Designing an antibody Fv against a TlpA family protein disulfide reductase

How does an antibody grip a surface rich in glutamine, arginine and lysine? These flexible, polar side chains are comfortable in water, so a binder that buries them must replace the hydrogen bonds they give up. That is the problem posed by this site, a patch of helices and loops on a TlpA family protein disulfide reductase from Bacteroidota.

Target sequence: MPGPDGKVRKLSSYKGKVVLIDFWASWCGPCRKANPMVVDIYNRYKSKGFDVFSVSLDGVDSRTSAQIQDQQQLNQIIDQQKTRWLAAIQQDQLTWDGHVSDLKKWECAPAQEYGVRSIPQTFLVGRDGKIVALNPKFDLEEQVKKYL

Starting Fv: VH: EVQLQQSGPELVQPGASVKISCKTSGYTSDDYVTHWVKQSHGKSLEWIGGILPKFDLTSYKQSFKDKATLTVDKSSSTAYMELNSLTSEDSAVYYCATGPLEYWGQGTLVTVSA VL: DILLTQSPAILSVSPGERVSFSCRASQSISIFLHWFQQRINGSPRLLIEYATDLKSGIPSRFSGSGSGTDFTLTINSVESEDIADYYCQQFYNLPLTFGSGTKLEIK

Predicted structure:
Amino acid sequence: MPGPDGKVRKLSSYKGKVVLIDFWASWCGPCRKANPMVVDIYNRYKSKGFDVFSVSLDGVDSRTSAQIQDQQQLNQIIDQQKTRWLAAIQQDQLTWDGHVSDLKKWECAPAQEYGVRSIPQTFLVGRDGKIVALNPKFDLEEQVKKYL
Amino acid sequence: EVQLQQSGPELVQPGASVKISCKTSGYTSDDYVTHWVKQSHGKSLEWIGGILPKFDLTSYKQSFKDKATLTVDKSSSTAYMELNSLTSEDSAVYYCATGPLEYWGQGTLVTVSA
Amino acid sequence: DILLTQSPAILSVSPGERVSFSCRASQSISIFLHWFQQRINGSPRLLIEYATDLKSGIPSRFSGSGSGTDFTLTINSVESEDIADYYCQQFYNLPLTFGSGTKLEIK
């Protein structure tokens, strides 16, 4: 899936690192409130092999896009959603490289693959690529330290 | 602790340009976000734009798109805002702030006099 | 652009009184609103994040409430150090916008 700069990023490139997969969106208040903790942990542990892979559910689903007949109007709405995503990355200082979105809201393929039905939702992945914790919250730092 | 130190006051003539600096210290990341905000005398705060050099992500309020240019020198942890073609309407205090708007610089007074 | 309307422009109260600041958005902004304090000759200071969340280090006499379009900042018992201008700020959409401000005066 493409990142903020249009370049494709893949979770497979993170093998060998302890990775937090973070499903979020700019419109998700609880996700936004959780971001400062993730930022703090990232900055303290990134040199030790911790990284974050953020999947954004910003965008427009097929139901909404079908209601909009003017393609230029649809493109403007999608661009506004992309702008909100990027503004949130900027506002919350989510400075890690691993940001992706297909701008399809809940129709995002990784969200469906991982069975994500609500956000915020996270998965901690060990260096071997296996999930080692589901949705760590207040214990995220302990879990990261455990698997580094 | 995070601190933002801005360059000192500027007294300039109409038509000139000015470049304001904002040096960040105490930050744990070598990649950071800077917002710039204008406050004219007796008026509210007005967001000018923000810059995150990673991803080449720079955004401007439309009214400032041709007035302001935001840059960052990562090696010195210093953000810059250049204002061009100055008029009396550009006289204001200009602030820099971190991405979450948690930490702010002390402000830089720019006075444009005829 | 999302307009934030603050009222009243000036609040004049006695020490120890409860005071409330109003901020109304021109469209729903969910909970994406901050409150700032600015003392004379000072920089803005973040008080309340996400409409209701008190920033670390801010006295507990400050609180925020509201969501959608109507937001309130409250000082439970005003102290002389609270003399300042107060601004709401939305971060729902770009451009980021601030309210016009409310000046707090102590009688």

All structures and effects described here come from computation, and none has been measured in an experiment. Numbering runs sequentially along each chain. Antibody residues are marked heavy or light, and the rest belong to the target. Each mutant is made from, and compared with, the parent sequence, meaning the best design so far.

1. What does heavy Gly99Leu do in CDR-H3? Prediction: it is very harmful. The glycine backbone hydrogen-bonds to target Gln91 and Gln93, whereas the mutant has no reliable binding pose. A loop lying this close to the target may lack room for leucine, or may need a backbone shape that glycine adopts more easily.

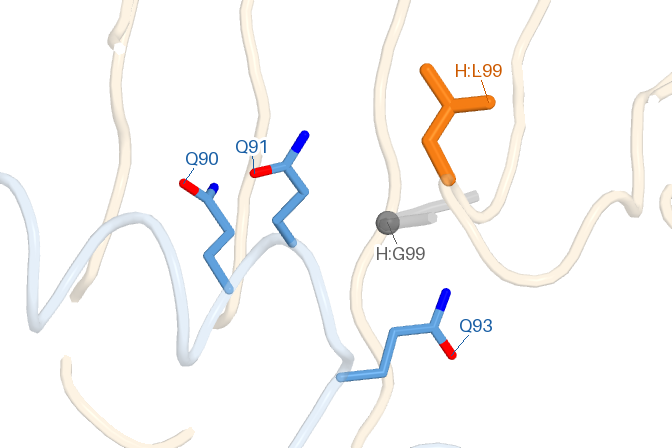
Heavy Gly99Leu near target Gln90, Gln91 and Gln93, with the old side chain gray, the new one orange and target residues blue. The close-ups each come from a single predicted structure, whose polar contacts are dashed; only those that persist from model to model count as bonds in the text.

2. How does heavy Thr28Trp + Val33Tyr fare in CDR-H1? Prediction: the pair does severe harm. Heavy Thr28 only grazes target Asn43, while heavy Val33 rests against Gln90 and Gln93. With both enlarged to aromatic rings, the complex cannot be modelled with confidence. Crowding is plausible, but either mutation could be responsible.

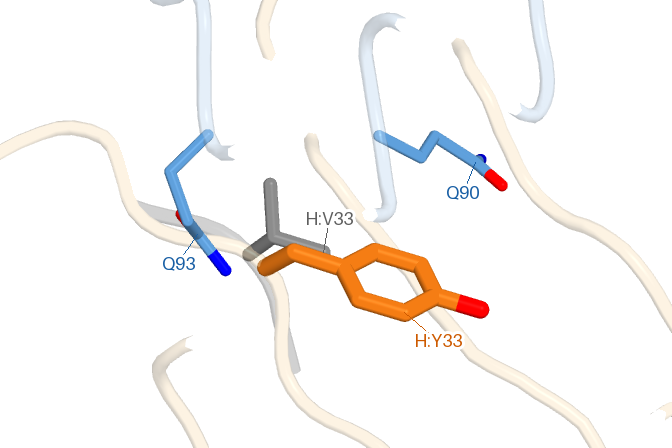
Heavy Val33Tyr beside target Gln90 and Gln93.

3. What about heavy Thr28Leu by itself? Prediction: it is harmless, with no real gain. Leucine reaches further than threonine and settles against target Asn43 and Arg44. Greasy contact with polar residues at the rim probably earns little, and the parent sequence stays.

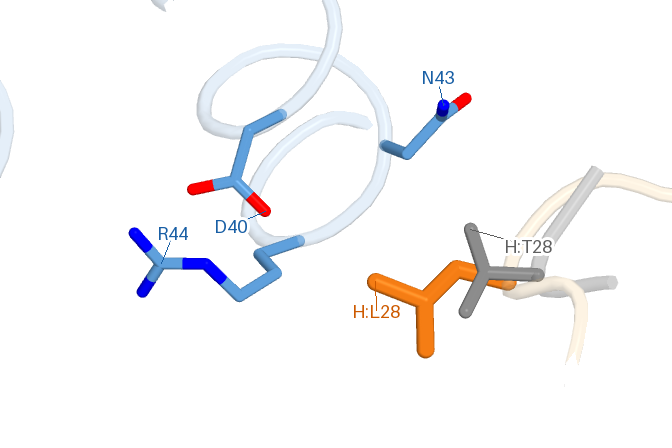
Heavy Thr28Leu with target Asp40, Asn43 and Arg44.

4. What follows from heavy Gly50Arg in CDR-H2? Prediction: the mutation is harmful. Glycine bonds to target Gln90 through its backbone. Arginine hydrogen-bonds to Gln90, Gln91 and the Ala87 backbone, and nearby residues gain contacts too. However, heavy His35 leaves Gln90, heavy Gly99 loses its bond to Gln91, and light Phe91 leaves Arg32. The new bonds may not repay this disruption and the cost of burying a charge.

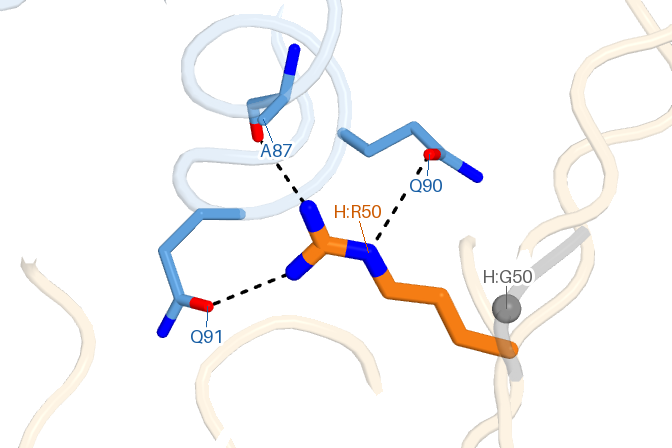
Heavy Gly50Arg with target Ala87, Gln90 and Gln91.

5. What happens with heavy Lys54Gly + Leu57Trp, both in CDR-H2? Prediction: a large harmful effect. Heavy Lys54 bonds to the backbone of target Thr95 and lies along Thr95, Trp96 and Asp97, while heavy Leu57 meets Leu86. No dependable pose emerges for the mutant. The missing lysine, the bulky tryptophan or both could explain this.

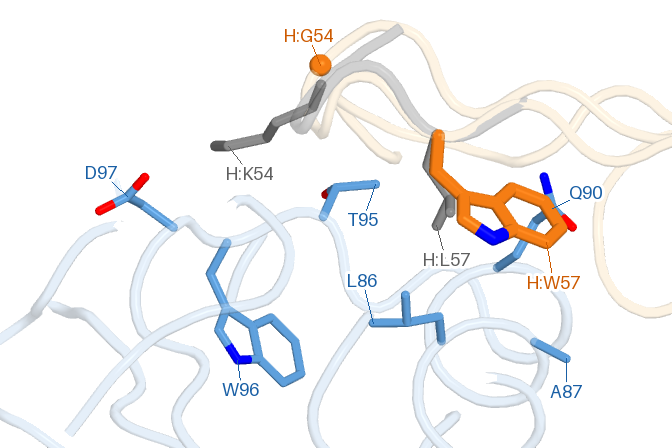
Heavy Lys54Gly + Leu57Trp laid onto the parent's pose, with target Leu86, Ala87, Gln90, Thr95, Trp96 and Asp97.

6. What is the effect of light Asp53Thr in CDR-L2? Prediction: it is harmful. Aspartate forms a salt bridge with target Lys33, which the neutral threonine hardly reaches. Light Ile31 picks up contact with that lysine, but interactions with Arg32, Arg84 and Gln91 drop away elsewhere. The charge pair seems to help seat the antibody.

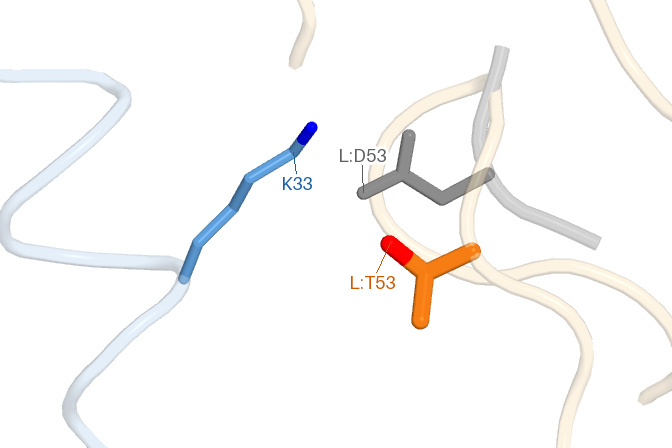
Light Asp53Thr beside target Lys33.

7. How does light Tyr50Gln, in the same loop, compare? Prediction: it is strongly harmful. Tyrosine bonds to the backbone of target Arg32 and lies against Arg32 and Lys33. With glutamine, the antibody's placement becomes uncertain. An amide can still hydrogen-bond, so the likely loss is the broad ring that supports those long side chains.

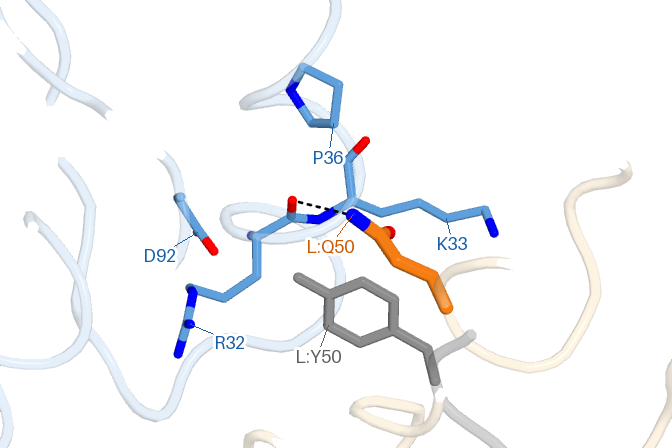
Light Tyr50Gln with target Arg32, Lys33, Pro36 and Asp92.

8. What comes of heavy His35Tyr in CDR-H1? Prediction: it is helpful. Histidine simply rests on target Gln90, whereas tyrosine hydrogen-bonds to it and packs against both Gln90 and Gln91. The longer ring and its hydroxyl appear to suit these amides, although heavy Gly99 gives up its bond to Gln91 and light Ile31 leaves Gly29. This mutant becomes the parent sequence.

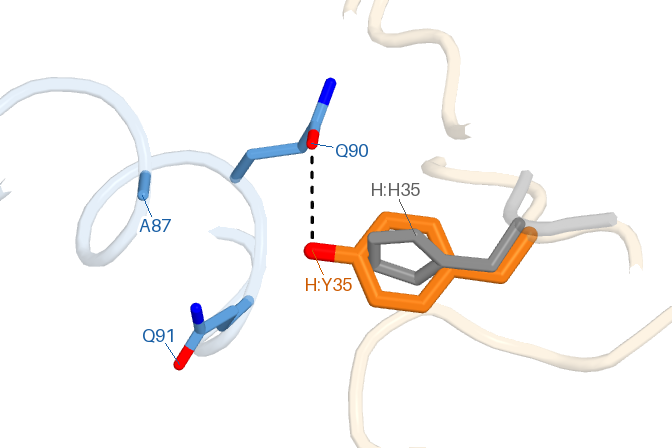
Heavy His35Tyr with target Ala87, Gln90 and Gln91.

9. Where does heavy Ser29Leu + Asp31Leu lead in CDR-H1? Prediction: the combination is harmful. In the parent, both residues only brush the target. Heavy Leu31 now packs against Thr95, but heavy Leu29 finds no lasting partner. Heavy Tyr27 loses its hydrogen bond to Gln93, and heavy Pro100 shifts from Gln93 to Gln91 as heavy Tyr32 moves in. The paired leucines may unsettle the loop.

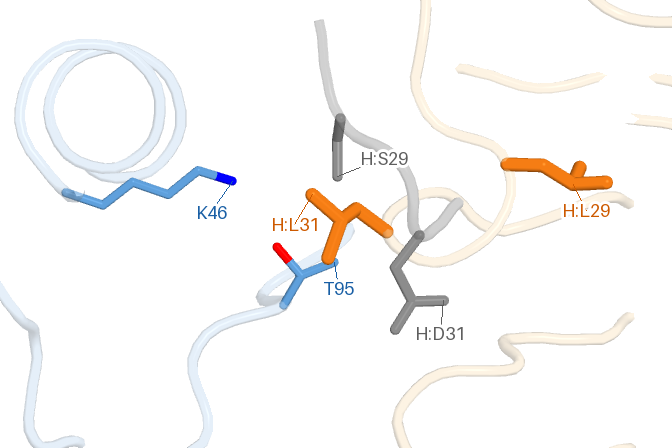
Heavy Ser29Leu + Asp31Leu with target Lys46 and Thr95, the old binder laid onto the new pose.

10. What results from heavy Ser59Asn + light Phe32Tyr, in CDR-H2 and CDR-L1? Prediction: together they do harm. Asparagine keeps serine's hydrogen bond to target Gln90. Tyrosine adds bonds to the backbone of Ser26, Trp27 and Gly29, but lacks phenylalanine's packing on Trp27. The contacts do not readily explain the decline or show which mutation causes it.

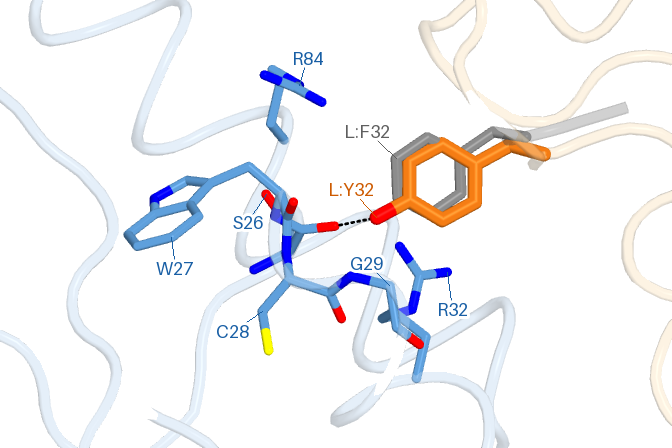
Light Phe32Tyr with target Ser26, Trp27, Gly29, Arg32 and Arg84.

11. What does heavy Tyr35Leu + Phe55Val change? Prediction: the pair is harmless overall. Heavy Leu35 still touches target Gln90, without the hydrogen bond or the Gln91 contact. In CDR-H2, heavy Phe55 spans Pro4, Asp97 and His99, whereas valine keeps only Asp97. Neighbors adjust, with heavy Leu52 reaching Thr95 and heavy Lys54 bonding to Tyr42. A loss at one position could be masking a gain at the other. The parent sequence is retained.

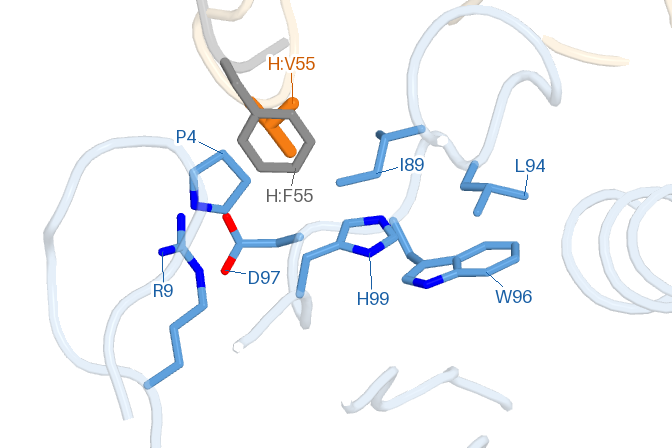
Heavy Phe55Val with target Pro4, Ile89, Leu94, Trp96, Asp97 and His99.

12. How does heavy Val33Gln + light Leu94Glu turn out? Prediction: it is very harmful. Heavy Gln33 still meets target Gln90 and Gln93, and light Glu94, in CDR-L3, still meets Ala87, so the contacts alone offer no explanation. One possibility is that polar groups are buried where nonpolar ones sat, with no new hydrogen bonds in return.

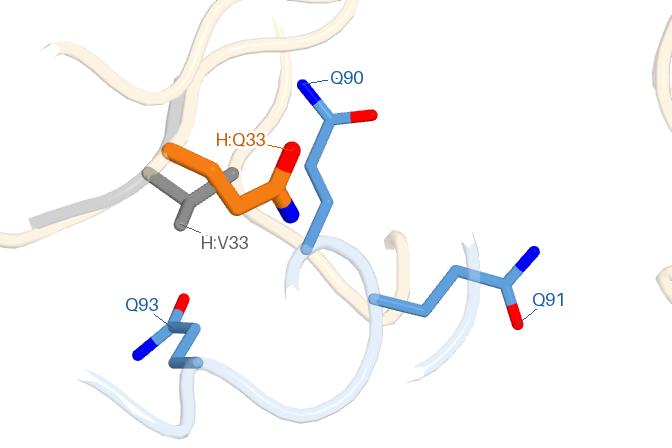
Heavy Val33Gln with target Gln90, Gln91 and Gln93.

13. What does heavy Ile51Leu + Ser59Gln bring to CDR-H2? Prediction: the pair is helpful. Heavy position 51 only skims target Gln90 with either side chain. Heavy Gln59 trades serine's hydrogen bond to Gln90 for packing along Leu86, Ala87 and Gln90. Better coverage of this helix is a plausible reason, though neither mutation is tested alone. Both enter the parent sequence.

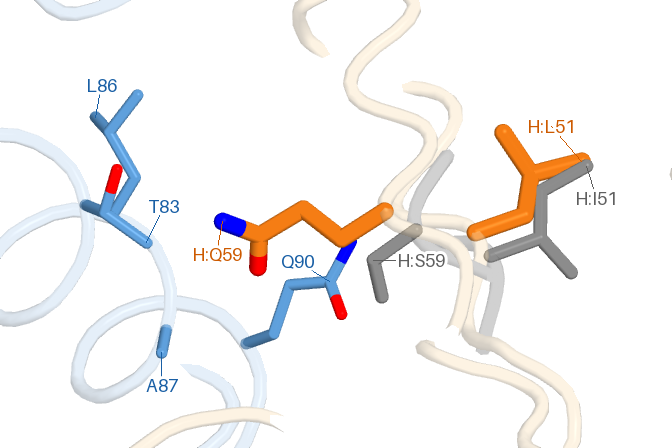
Heavy Ile51Leu + Ser59Gln with target Thr83, Leu86, Ala87 and Gln90.

14. What is the outcome of light Tyr92Phe in CDR-L3? Prediction: it is harmless but no improvement. Both residues pack against target Arg84 and bond to it through their own backbone, so the hydroxyl appears dispensable. Heavy Pro100 loses touch with Gln93 at no evident cost. The parent keeps its tyrosine.

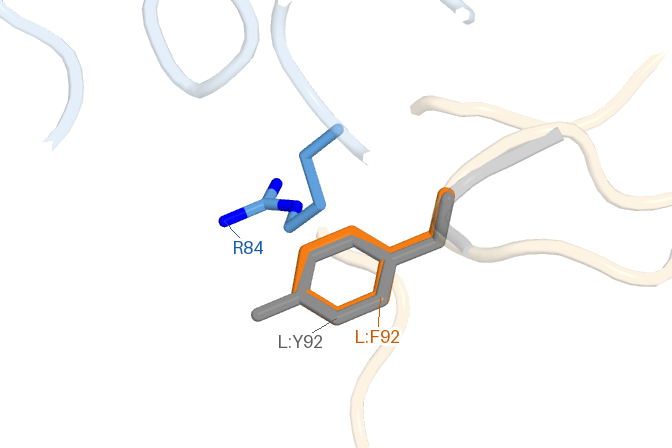
Light Tyr92Phe beside target Arg84.

15. How does heavy Phe55Leu perform? Prediction: it is helpful. The ring's packing on target Pro4, Asp97 and His99 gives way to glancing contact with Ile89, Leu94, Thr95, Trp96, Asp97 and His99. Meanwhile heavy Leu52 reaches Thr95 and heavy Lys54 bonds to Tyr42, as in the mutant carrying valine here. A smaller side chain may let CDR-H2 settle better. The mutation joins the parent sequence.

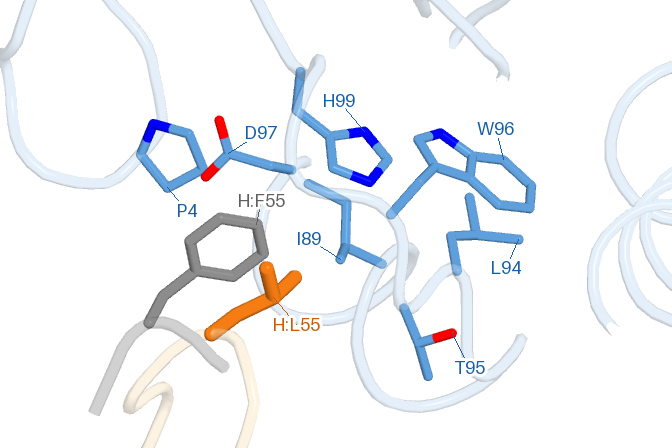
Heavy Phe55Leu with target Pro4, Ile89, Leu94, Thr95, Trp96, Asp97 and His99.

16. What happens with light Phe32Gly? Prediction: the harm is large. Phenylalanine covers target Trp27, Gly29 and Arg32, and glycine holds on to none of them. Light Ile31 reaches Gly29 and the heavy chain adds bonds to Gln91 and Thr83, but these apparently cannot make up for the missing ring.

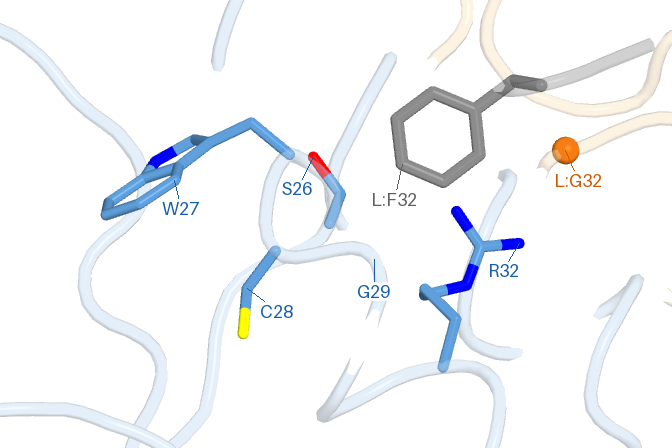
Light Phe32Gly with target Ser26, Trp27, Cys28, Gly29 and Arg32.

17. What does light Tyr92Phe do now that the parent carries heavy Leu55? Prediction: it is again harmless and neutral. The packing and backbone bond to target Arg84 persist, and the mutation is not carried forward.

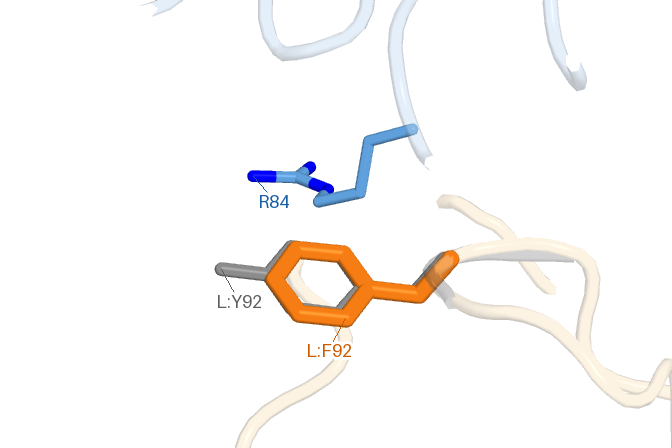
Light Tyr92Phe with target Arg84.

The best design overall carries heavy His35Tyr + Ile51Leu + Phe55Leu + Ser59Gln with an unchanged light chain. It is predicted to bind far better than the starting Fv, in a confidently modelled pose.

Final Fv: VH: EVQLQQSGPELVQPGASVKISCKTSGYTSDDYVTYWVKQSHGKSLEWIGGLLPKLDLTQYKQSFKDKATLTVDKSSSTAYMELNSLTSEDSAVYYCATGPLEYWGQGTLVTVSA VL: DILLTQSPAILSVSPGERVSFSCRASQSISIFLHWFQQRINGSPRLLIEYATDLKSGIPSRFSGSGSGTDFTLTINSVESEDIADYYCQQFYNLPLTFGSGTKLEIK

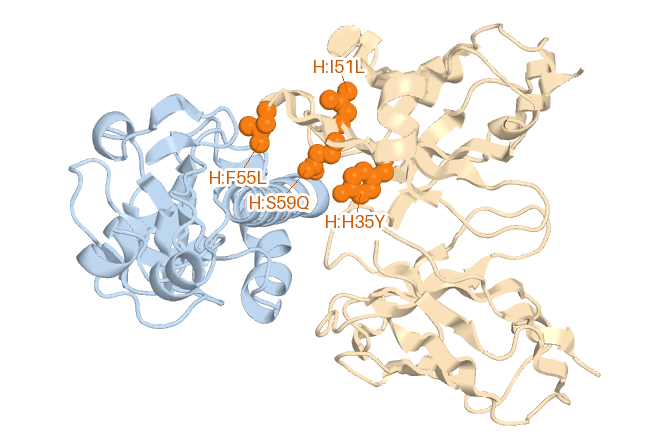
The whole final complex, with the target pale blue, the binder pale orange and side chains that differ from the start as orange spheres.

So what does this target want? Around its Gln90, Gln91 and Gln93, the predictions favor a close fit: tyrosine at heavy 35, valine at heavy 33, and glycine at heavy 50 and 99. Along Leu86 and Ala87, they favor heavy Leu57 and Gln59, the latter supported only together with heavy Leu51. Near Tyr42 and Thr95, the favored design uses heavy Lys54 for hydrogen bonds, with leucine preferred to phenylalanine at heavy 55.

On the light chain, the predictions favor aromatic rings at 32 and 50 against the target stretch from Trp27 to Lys33, and aspartate at 53 to pair with Lys33. Either tyrosine or phenylalanine at light 92 suits Arg84. They argue against removing these supports or putting long side chains in place of the two heavy glycines and, less certainly, against making heavy Val33 and light Leu94 polar together. Extra hydrophobic bulk at the CDR-H1 rim shows no predicted benefit, and added hydrogen bonds are no guarantee of a better design.